# Reading a nanobody interface, swap by swap

The target is a nucleotidyltransferase domain-containing protein, possibly shown here as a single domain. The binder is a nanobody of 125 residues.

Target sequence: MGTWETIRKIYEKKREEREELRRRMIRKVLKALDRLSENVEFEEAVIFGSIVKPFCFTELSDVDVAFKGLERDKLFYAAAFLSDEIGRDVDVVELESIRFADRITREGLRWRRGSSC

Starting binder: DVQLVESGGGSVQAGGSLRLSCAASGKTDNIFAMGWFRQAPGKEREGVAAGFALTGELYYADSVKGRFTVSLDNAENTVYLQMNSLKPEDTALYYCAALVNLLDDPSPLYLRIYWGQGTQVTVSS

Predicted starting complex, target first:
Amino acid sequence: MGTWETIRKIYEKKREEREELRRRMIRKVLKALDRLSENVEFEEAVIFGSIVKPFCFTELSDVDVAFKGLERDKLFYAAAFLSDEIGRDVDVVELESIRFADRITREGLRWRRGSSC
Amino acid sequence: DVQLVESGGGSVQAGGSLRLSCAASGKTDNIFAMGWFRQAPGKEREGVAAGFALTGELYYADSVKGRFTVSLDNAENTVYLQMNSLKPEDTALYYCAALVNLLDDPSPLYLRIYWGQGTQVTVSS
């Protein structure tokens, strides 16, 4: 009962802490996209990857964001801005030029411009 | 993975010049852009200048246009920043950054940003 149960409880607590990290990070990314949109034009942004999958996001995970309508000369600024706001590595993907755009759009979390939240 | 090493920072009087360099090492085959950012005490990090590897396009912040020149040596995976006519307002920690396509195929762009540790530039009046 003692050591095995203690180890299991530690595992379950870490799993719950990671899920809270994931939810908190999603909120950070959405706020960062709101701020980015004040200075940079883009048509669409989709958060995807491990961050949108329950229990798949960890302290070591990158954040993935796909853009539509973001000009290439703004890619550097967008990646840098998001990384600073979020406090971790951000991968930036162009939706226009990729075969898996449908999967990303279907499975990802779409950012909404001018959201009521 | 990509590692970035800056050099060339230091102290100079207003009106002076400094040249920064940053070499990328590791998996550098797919560098899309390299550039410079800076952060002054109490301020947010801001972009300074960047060079795009495939197009050769160069971009500058309005505050440094005409004074700073960025150049990118694709063969050596090295970006330079020539800073002339320096002002006290240019005092900051200068970071090298590289935007790297993680995919070998140039379509799609799947870009990751990498940062150097920063090099201090101090401009005294």

The target's site includes helical residues from R72 to E85, a strand from V90 to E94, and neighbors such as F48, D62, D64, S97 and F100. Numbering runs sequentially along each chain, without an antibody scheme. All structures and effects on binding here are computed, and none has been tested experimentally.

Every swap is made in the binder and judged against the parent sequence, the best design so far. The first parent has no reliably modelled position on the target.

## 1. L111F/R112N

What happens when CDR3 gains an aromatic ring and loses a positive charge?

Result: The pair is disfavored by the calculation and is dropped. Neither design docks convincingly, so no contact can explain the difference.

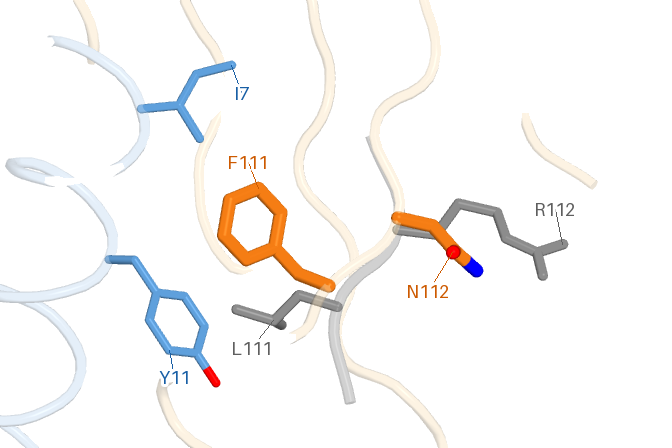
L111F/R112N near target I7 and Y11, with the old binder laid onto the new pose; in close-ups, old side chains are gray, new ones orange and target residues blue. The close-ups each come from a single predicted structure, whose polar contacts are dashed; a bond that most other predictions lack is treated as absent in the text.

## 2. F52L/R112L

How does leucine fare in place of a CDR2 ring and a CDR3 arginine?

Result: This variant is predicted to bind more weakly, and the start remains the parent. The pose is still uncertain. Both trials so far remove binder R112, but neither tests that loss alone.

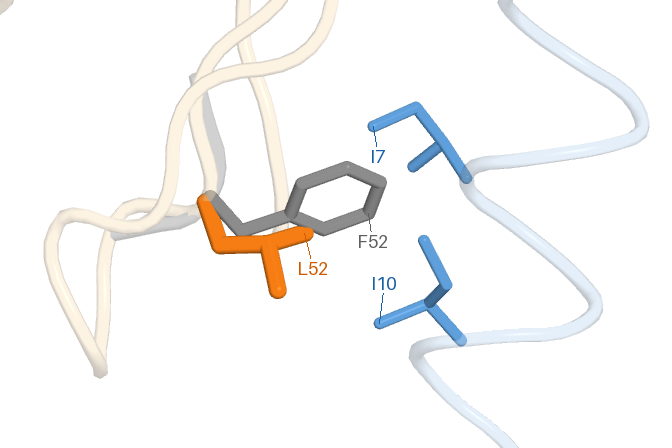
F52L near target I7 and I10, with the old binder laid onto the new pose.

## 3. A98I/Y110K

What follows from enlarging an alanine and turning a tyrosine into lysine, both in CDR3?

Result: The modelled interface improves, and both swaps are carried forward. A credible pose appears, with binder K110 resting against target D91 and V93 and forming a salt bridge to D91. Binder I98 only grazes target F76. Charge pairing may help locate the loop, though isoleucine could equally help by shaping it.

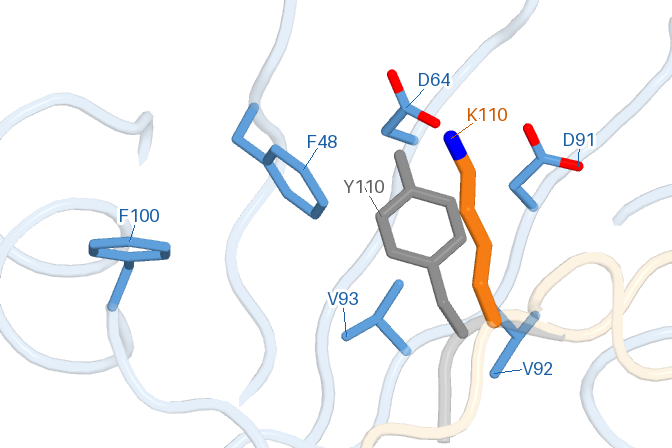
Y110K with target F48, D64, D91, V92, V93 and F100.

## 4. L109H/K110L

What if CDR3 takes histidine at 109 and leucine at 110?

Result: The pair is predicted to destabilize the complex greatly, and is discarded. In the parent, binder L109 lies against target R72 and E94, while K110 pairs with target D91. The variant has no dependable pose. Leucine cannot form that salt bridge and histidine is more polar than the leucine it replaces, so either swap could be responsible.

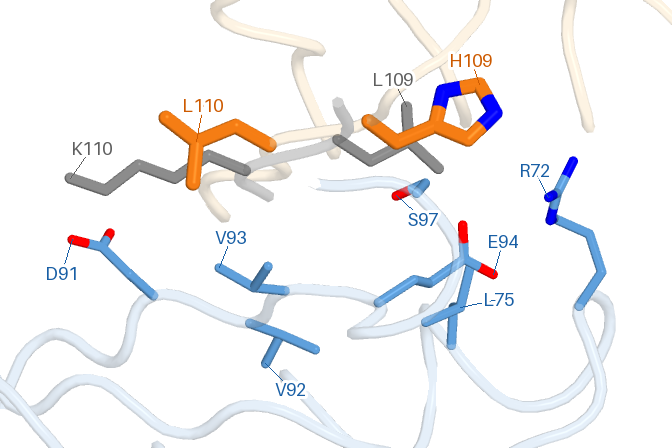
L109H/K110L with target R72, L75, D91, V93, E94 and S97.

## 5. P108S/L111K

How does CDR3 respond to serine for proline and lysine for leucine?

Result: The variant is predicted to bind more tightly and becomes the parent sequence. Binder P108 rested on target S97 and I98, whereas serine only brushes target V93 and I98. Binder K111 keeps leucine's contact with target L75 and its backbone hydrogen bond to target V92, but brings positive charge near target R72. These contacts do not readily explain the gain.

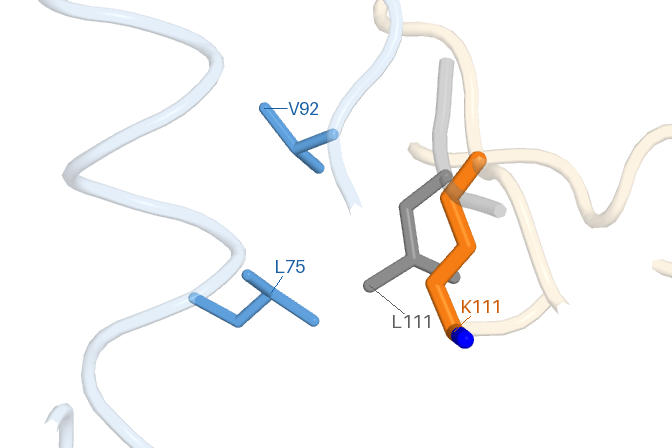
L111K with target L75 and V92.

## 6. G35F/L99T

What comes of a large ring in CDR1 together with a small polar residue in CDR3?

Result: The modelled interface deteriorates sharply, so the parent stays. Binder G35 sat at the edge of target F76, and binder L99 covered target L75 and F76. The variant cannot be placed with confidence. Phenylalanine may crowd the first position, and threonine offers less nonpolar surface at the second.

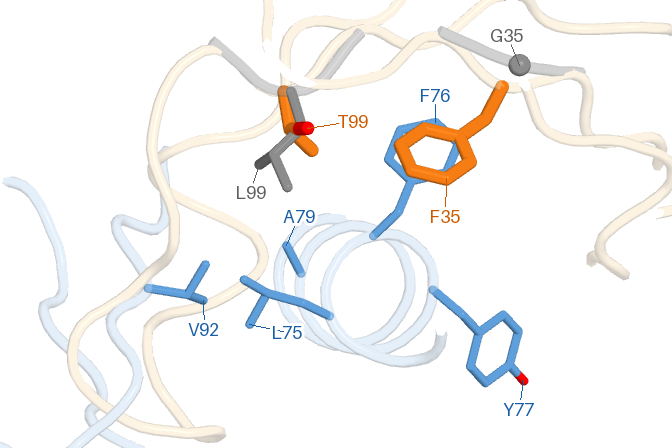
G35F/L99T near target L75, F76, Y77 and A79, with the variant laid onto the earlier pose.

## 7. K110Y

What does restoring the original tyrosine at CDR3 position 110 do?

Result: This single swap is predicted to be very harmful and is rejected. In this parent, binder K110 touches target F48 and D91 and forms a salt bridge with target D64. With tyrosine, the pose becomes unreliable. The charge pair seems to matter in this version of the loop.

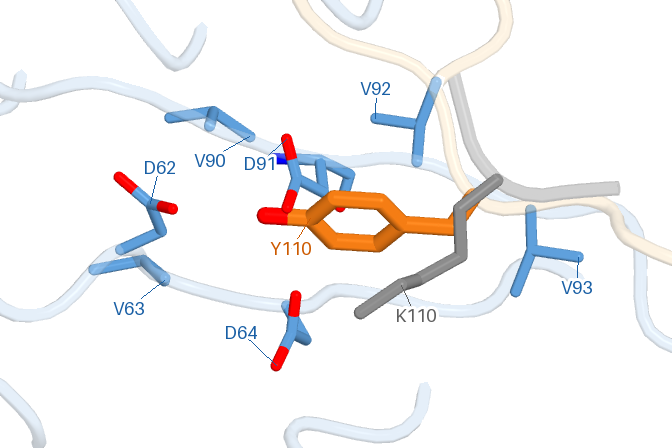
K110Y near target D62, D64, D91 and V93, with the variant laid onto the earlier pose.

## 8. K111L

And what does restoring leucine at CDR3 position 111 do?

Result: The swap is strongly favored by the calculation and joins the parent sequence. Leucine keeps the contact with target L75 and the backbone bond to target V92, probably benefiting from a nonpolar setting and the removal of repulsion from target R72. Binder S108 gains a hydrogen bond to the backbone of target S97, and binder L109 a backbone bond with target E94.

Only P108S now separates this design from that of trial 3, so the gain in trial 5 appears to have come from serine, despite the lysine.

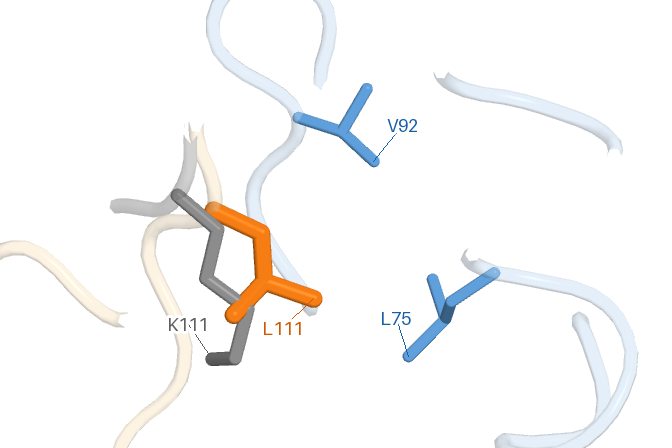
K111L with target L75 and V92.

## 9. L99V/S108G

What happens when two CDR3 side chains are trimmed?

Result: Binding is predicted to be much weaker, and neither swap is kept. Binder L99 spanned target L75 and F76, and binder S108 bonded to the backbone of target S97. No trustworthy pose remains. Valine has a shorter reach, while glycine loses the hydroxyl and may loosen the loop.

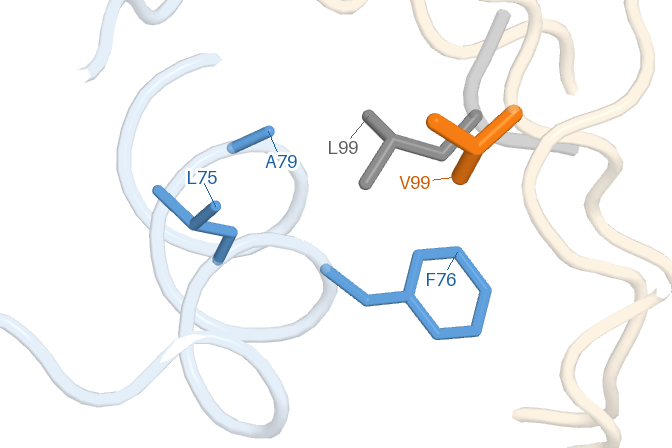
L99V with target L75, F76 and A79.

## 10. A97F/L109F

How does the site respond to two new phenylalanines in CDR3?

Result: The calculation strongly disfavors them, leaving the parent unchanged. Binder A97 sat against target F76. Binder L109 touched target R72 and E94, and its backbone bonded to target E94 and S97. The variant no longer docks reliably, perhaps because a ring is too bulky at one or both positions.

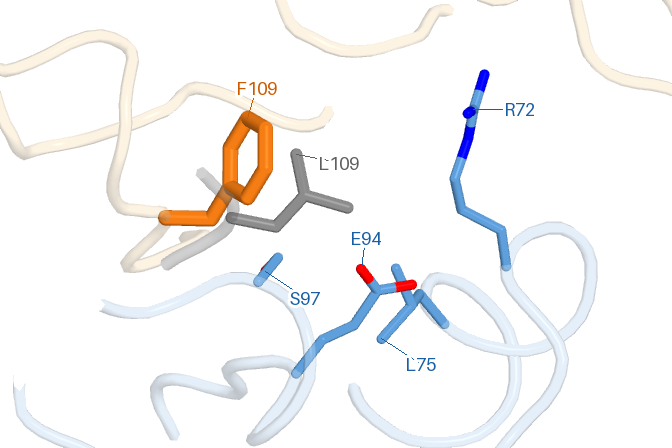
L109F with target R72, L75, E94 and S97.

## 11. F52L/S107R

What if leucine at CDR2 position 52 is paired with arginine in CDR3?

Result: The pair is predicted to be harmless but brings no clear gain, so the parent stays. Binder F52 lay on target D73 and F76, whereas leucine makes no lasting contact. Position 107 remains peripheral, just reaching target S97, and binder F32 gains a contact with target R72. The ring at 52 looks dispensable, unless other changes offset its loss.

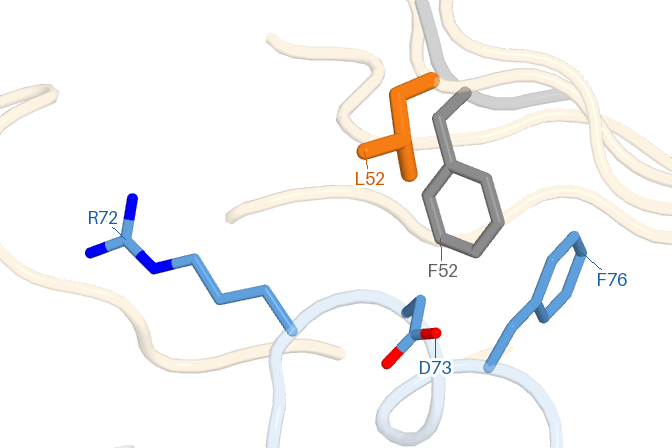
F52L with target R72, D73 and F76.

## 12. F32E/L103M

What is the effect of an acid in CDR1 and a methionine in CDR3?

Result: A large destabilization of the complex is predicted, and the pair is dropped. Binder F32 leaned on target L75, while binder L103 scarcely reached target I98. The variant has no settled pose. Placing charge against a leucine is the more obvious suspect, but it is not tested alone.

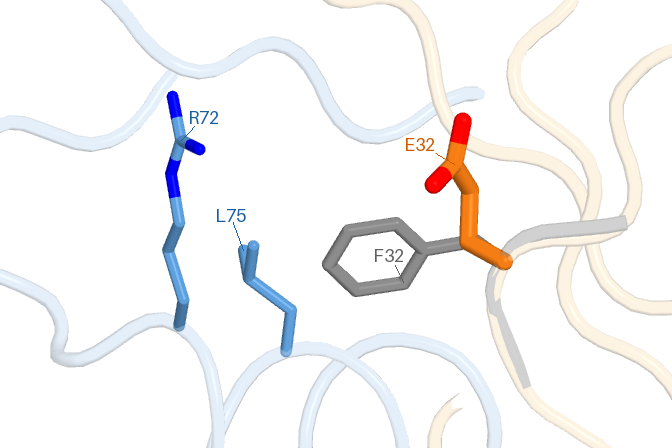
F32E near target R72 and L75, with the variant laid onto the earlier pose.

## 13. A50I/L99M

How do a larger CDR2 residue and a more flexible CDR3 residue fare together?

Result: The modelled interface deteriorates badly, and the parent is retained. Binder A50 and L99 both met target F76, with L99 also touching target L75. The variant's placement is uncertain. Both replacements are nonpolar, which suggests that shape matters here as well as hydrophobicity.

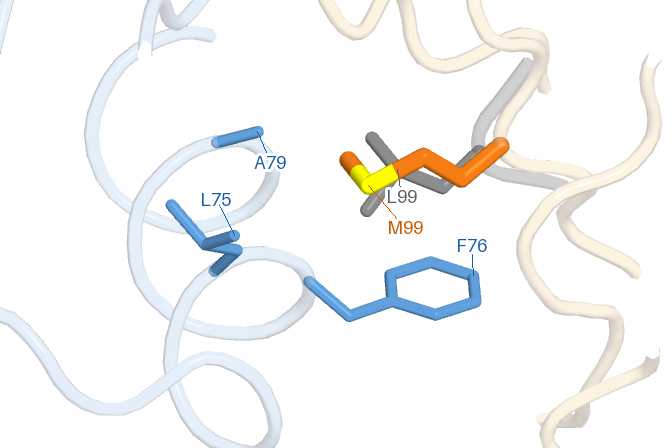
L99M with target L75, F76 and A79.

## 14. G35L/F52Y

What follows from adding a side chain in CDR1 and a hydroxyl in CDR2?

Result: The variant is predicted to bind far more weakly and is set aside. Binder L35 now presses on target F76, and Y52 keeps the old ring's contacts while bonding to the backbone of target D73. However, binder A33 and A97 lose target F76, and binder F32 loses target L75. Leucine may wedge the surfaces apart by filling the space glycine leaves.

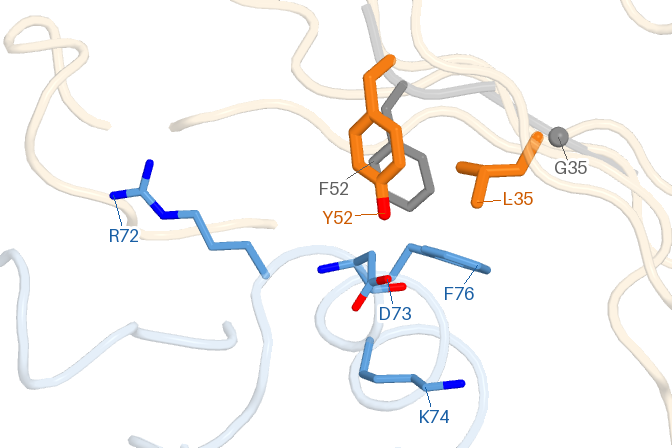
G35L/F52Y with target R72, D73, K74 and F76.

## 15. F32W/A97L

What happens when nonpolar residues grow in both CDR1 and CDR3?

Result: The pair is predicted to be harmful and is not adopted. Both keep their old partners, with binder W32 also reaching target R72 and binder L97 reaching target A80. Meanwhile binder I113 loses target F76, and binder R112 loses a salt bridge to target D89. The added bulk may displace useful neighbors.

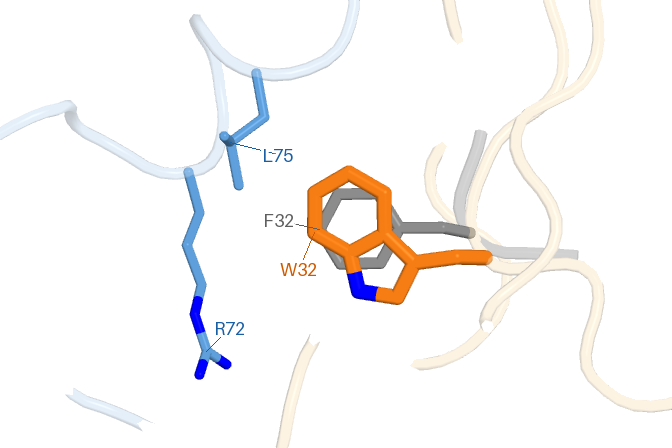
F32W with target R72 and L75.

## 16. K110Y/I113L

How does tyrosine at 110 fare in the current CDR3, alongside leucine at 113?

Result: The pair is predicted to stabilize the complex, and both swaps are carried forward. Binder K110 touched target D91 and V93 but had no salt bridge in this parent. Tyrosine keeps those contacts, adds target F48 and F100, and hydrogen-bonds to target D64. Binder L113 retains isoleucine's contacts with target F76, A79 and A80, and gains a backbone bond to target V90.

The same tyrosine swap was disfavored in trial 7. Leucine at 111, at 113 or at both may now position the loop so that the ring fits.

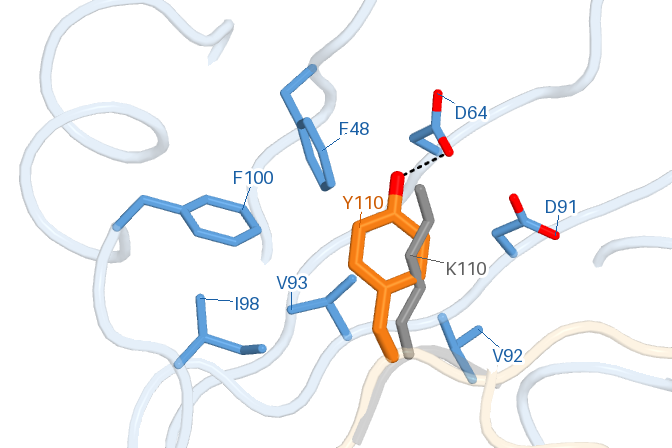
K110Y with target F48, D64, D91, V93 and F100.

## 17. S108T/L111F

What comes of enlarging the CDR3 serine to threonine and the leucine at 111 to phenylalanine?

Result: The calculation heavily disfavors the pair, and the parent stands. Binder T108 keeps the bond to target S97 and adds contact with target I98. Binder F111 keeps target L75 and the backbone bond to target V92, but no longer packs against that valine. Binder L113 and W115 lose hydrogen bonds to target V90 and S83, respectively, suggesting that extra bulk shifts the loop.

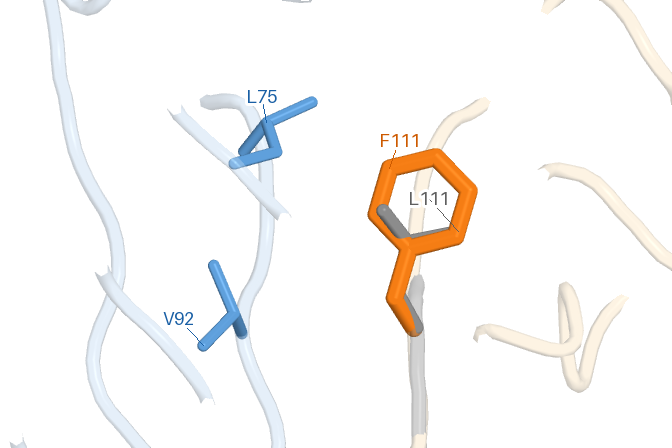
L111F with target L75 and V92.

## What the predictions favor

The best design comes from trial 16. It differs from the start by A98I/P108S/I113L, has a confidently modelled interface and is predicted to bind much more tightly.

Final binder: DVQLVESGGGSVQAGGSLRLSCAASGKTDNIFAMGWFRQAPGKEREGVAAGFALTGELYYADSVKGRFTVSLDNAENTVYLQMNSLKPEDTALYYCAILVNLLDDPSSLYLRLYWGQGTQVTVSS

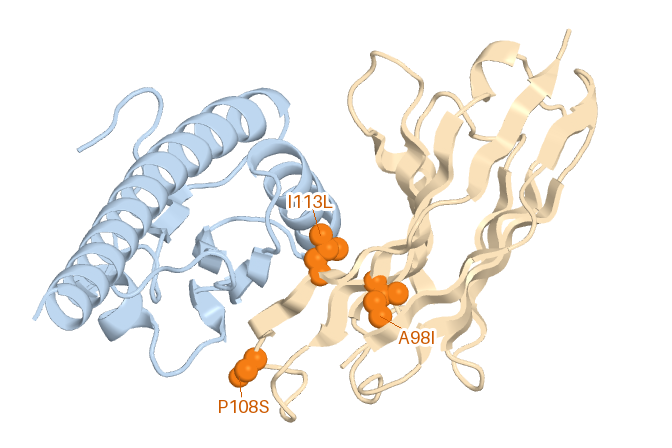
The final complex, with the target pale blue, the binder pale orange and side chains that differ from the start as orange spheres.

The predictions favor a close nonpolar fit around target L75 and F76. Binder F32, L99 and L111 cover the leucine, while A33, F37, A50, A97, L99 and L113 surround the phenylalanine. Binder positions 35, 50 and 97 seem best kept small and 99 kept as leucine, although each was changed only in paired swaps.

They also favor a CDR3 that runs along the target's strand, with binder leucines 109, 111 and 113 making backbone bonds to target E94, V92 and V90. Serine suits binder position 108, where it bonds to target S97. Position 110 takes tyrosine in the final loop, although lysine is preferred in an earlier one. Around this core, binder R112 forms salt bridges with target D62 and D91, and framework E44 and R45 pair with target R35 and D84.

The things to avoid are positive charge at binder position 111 near target R72 and, less certainly, charge at 32, rings at 109 or 111, and added bulk around target F76, where new contacts can come at the cost of existing ones.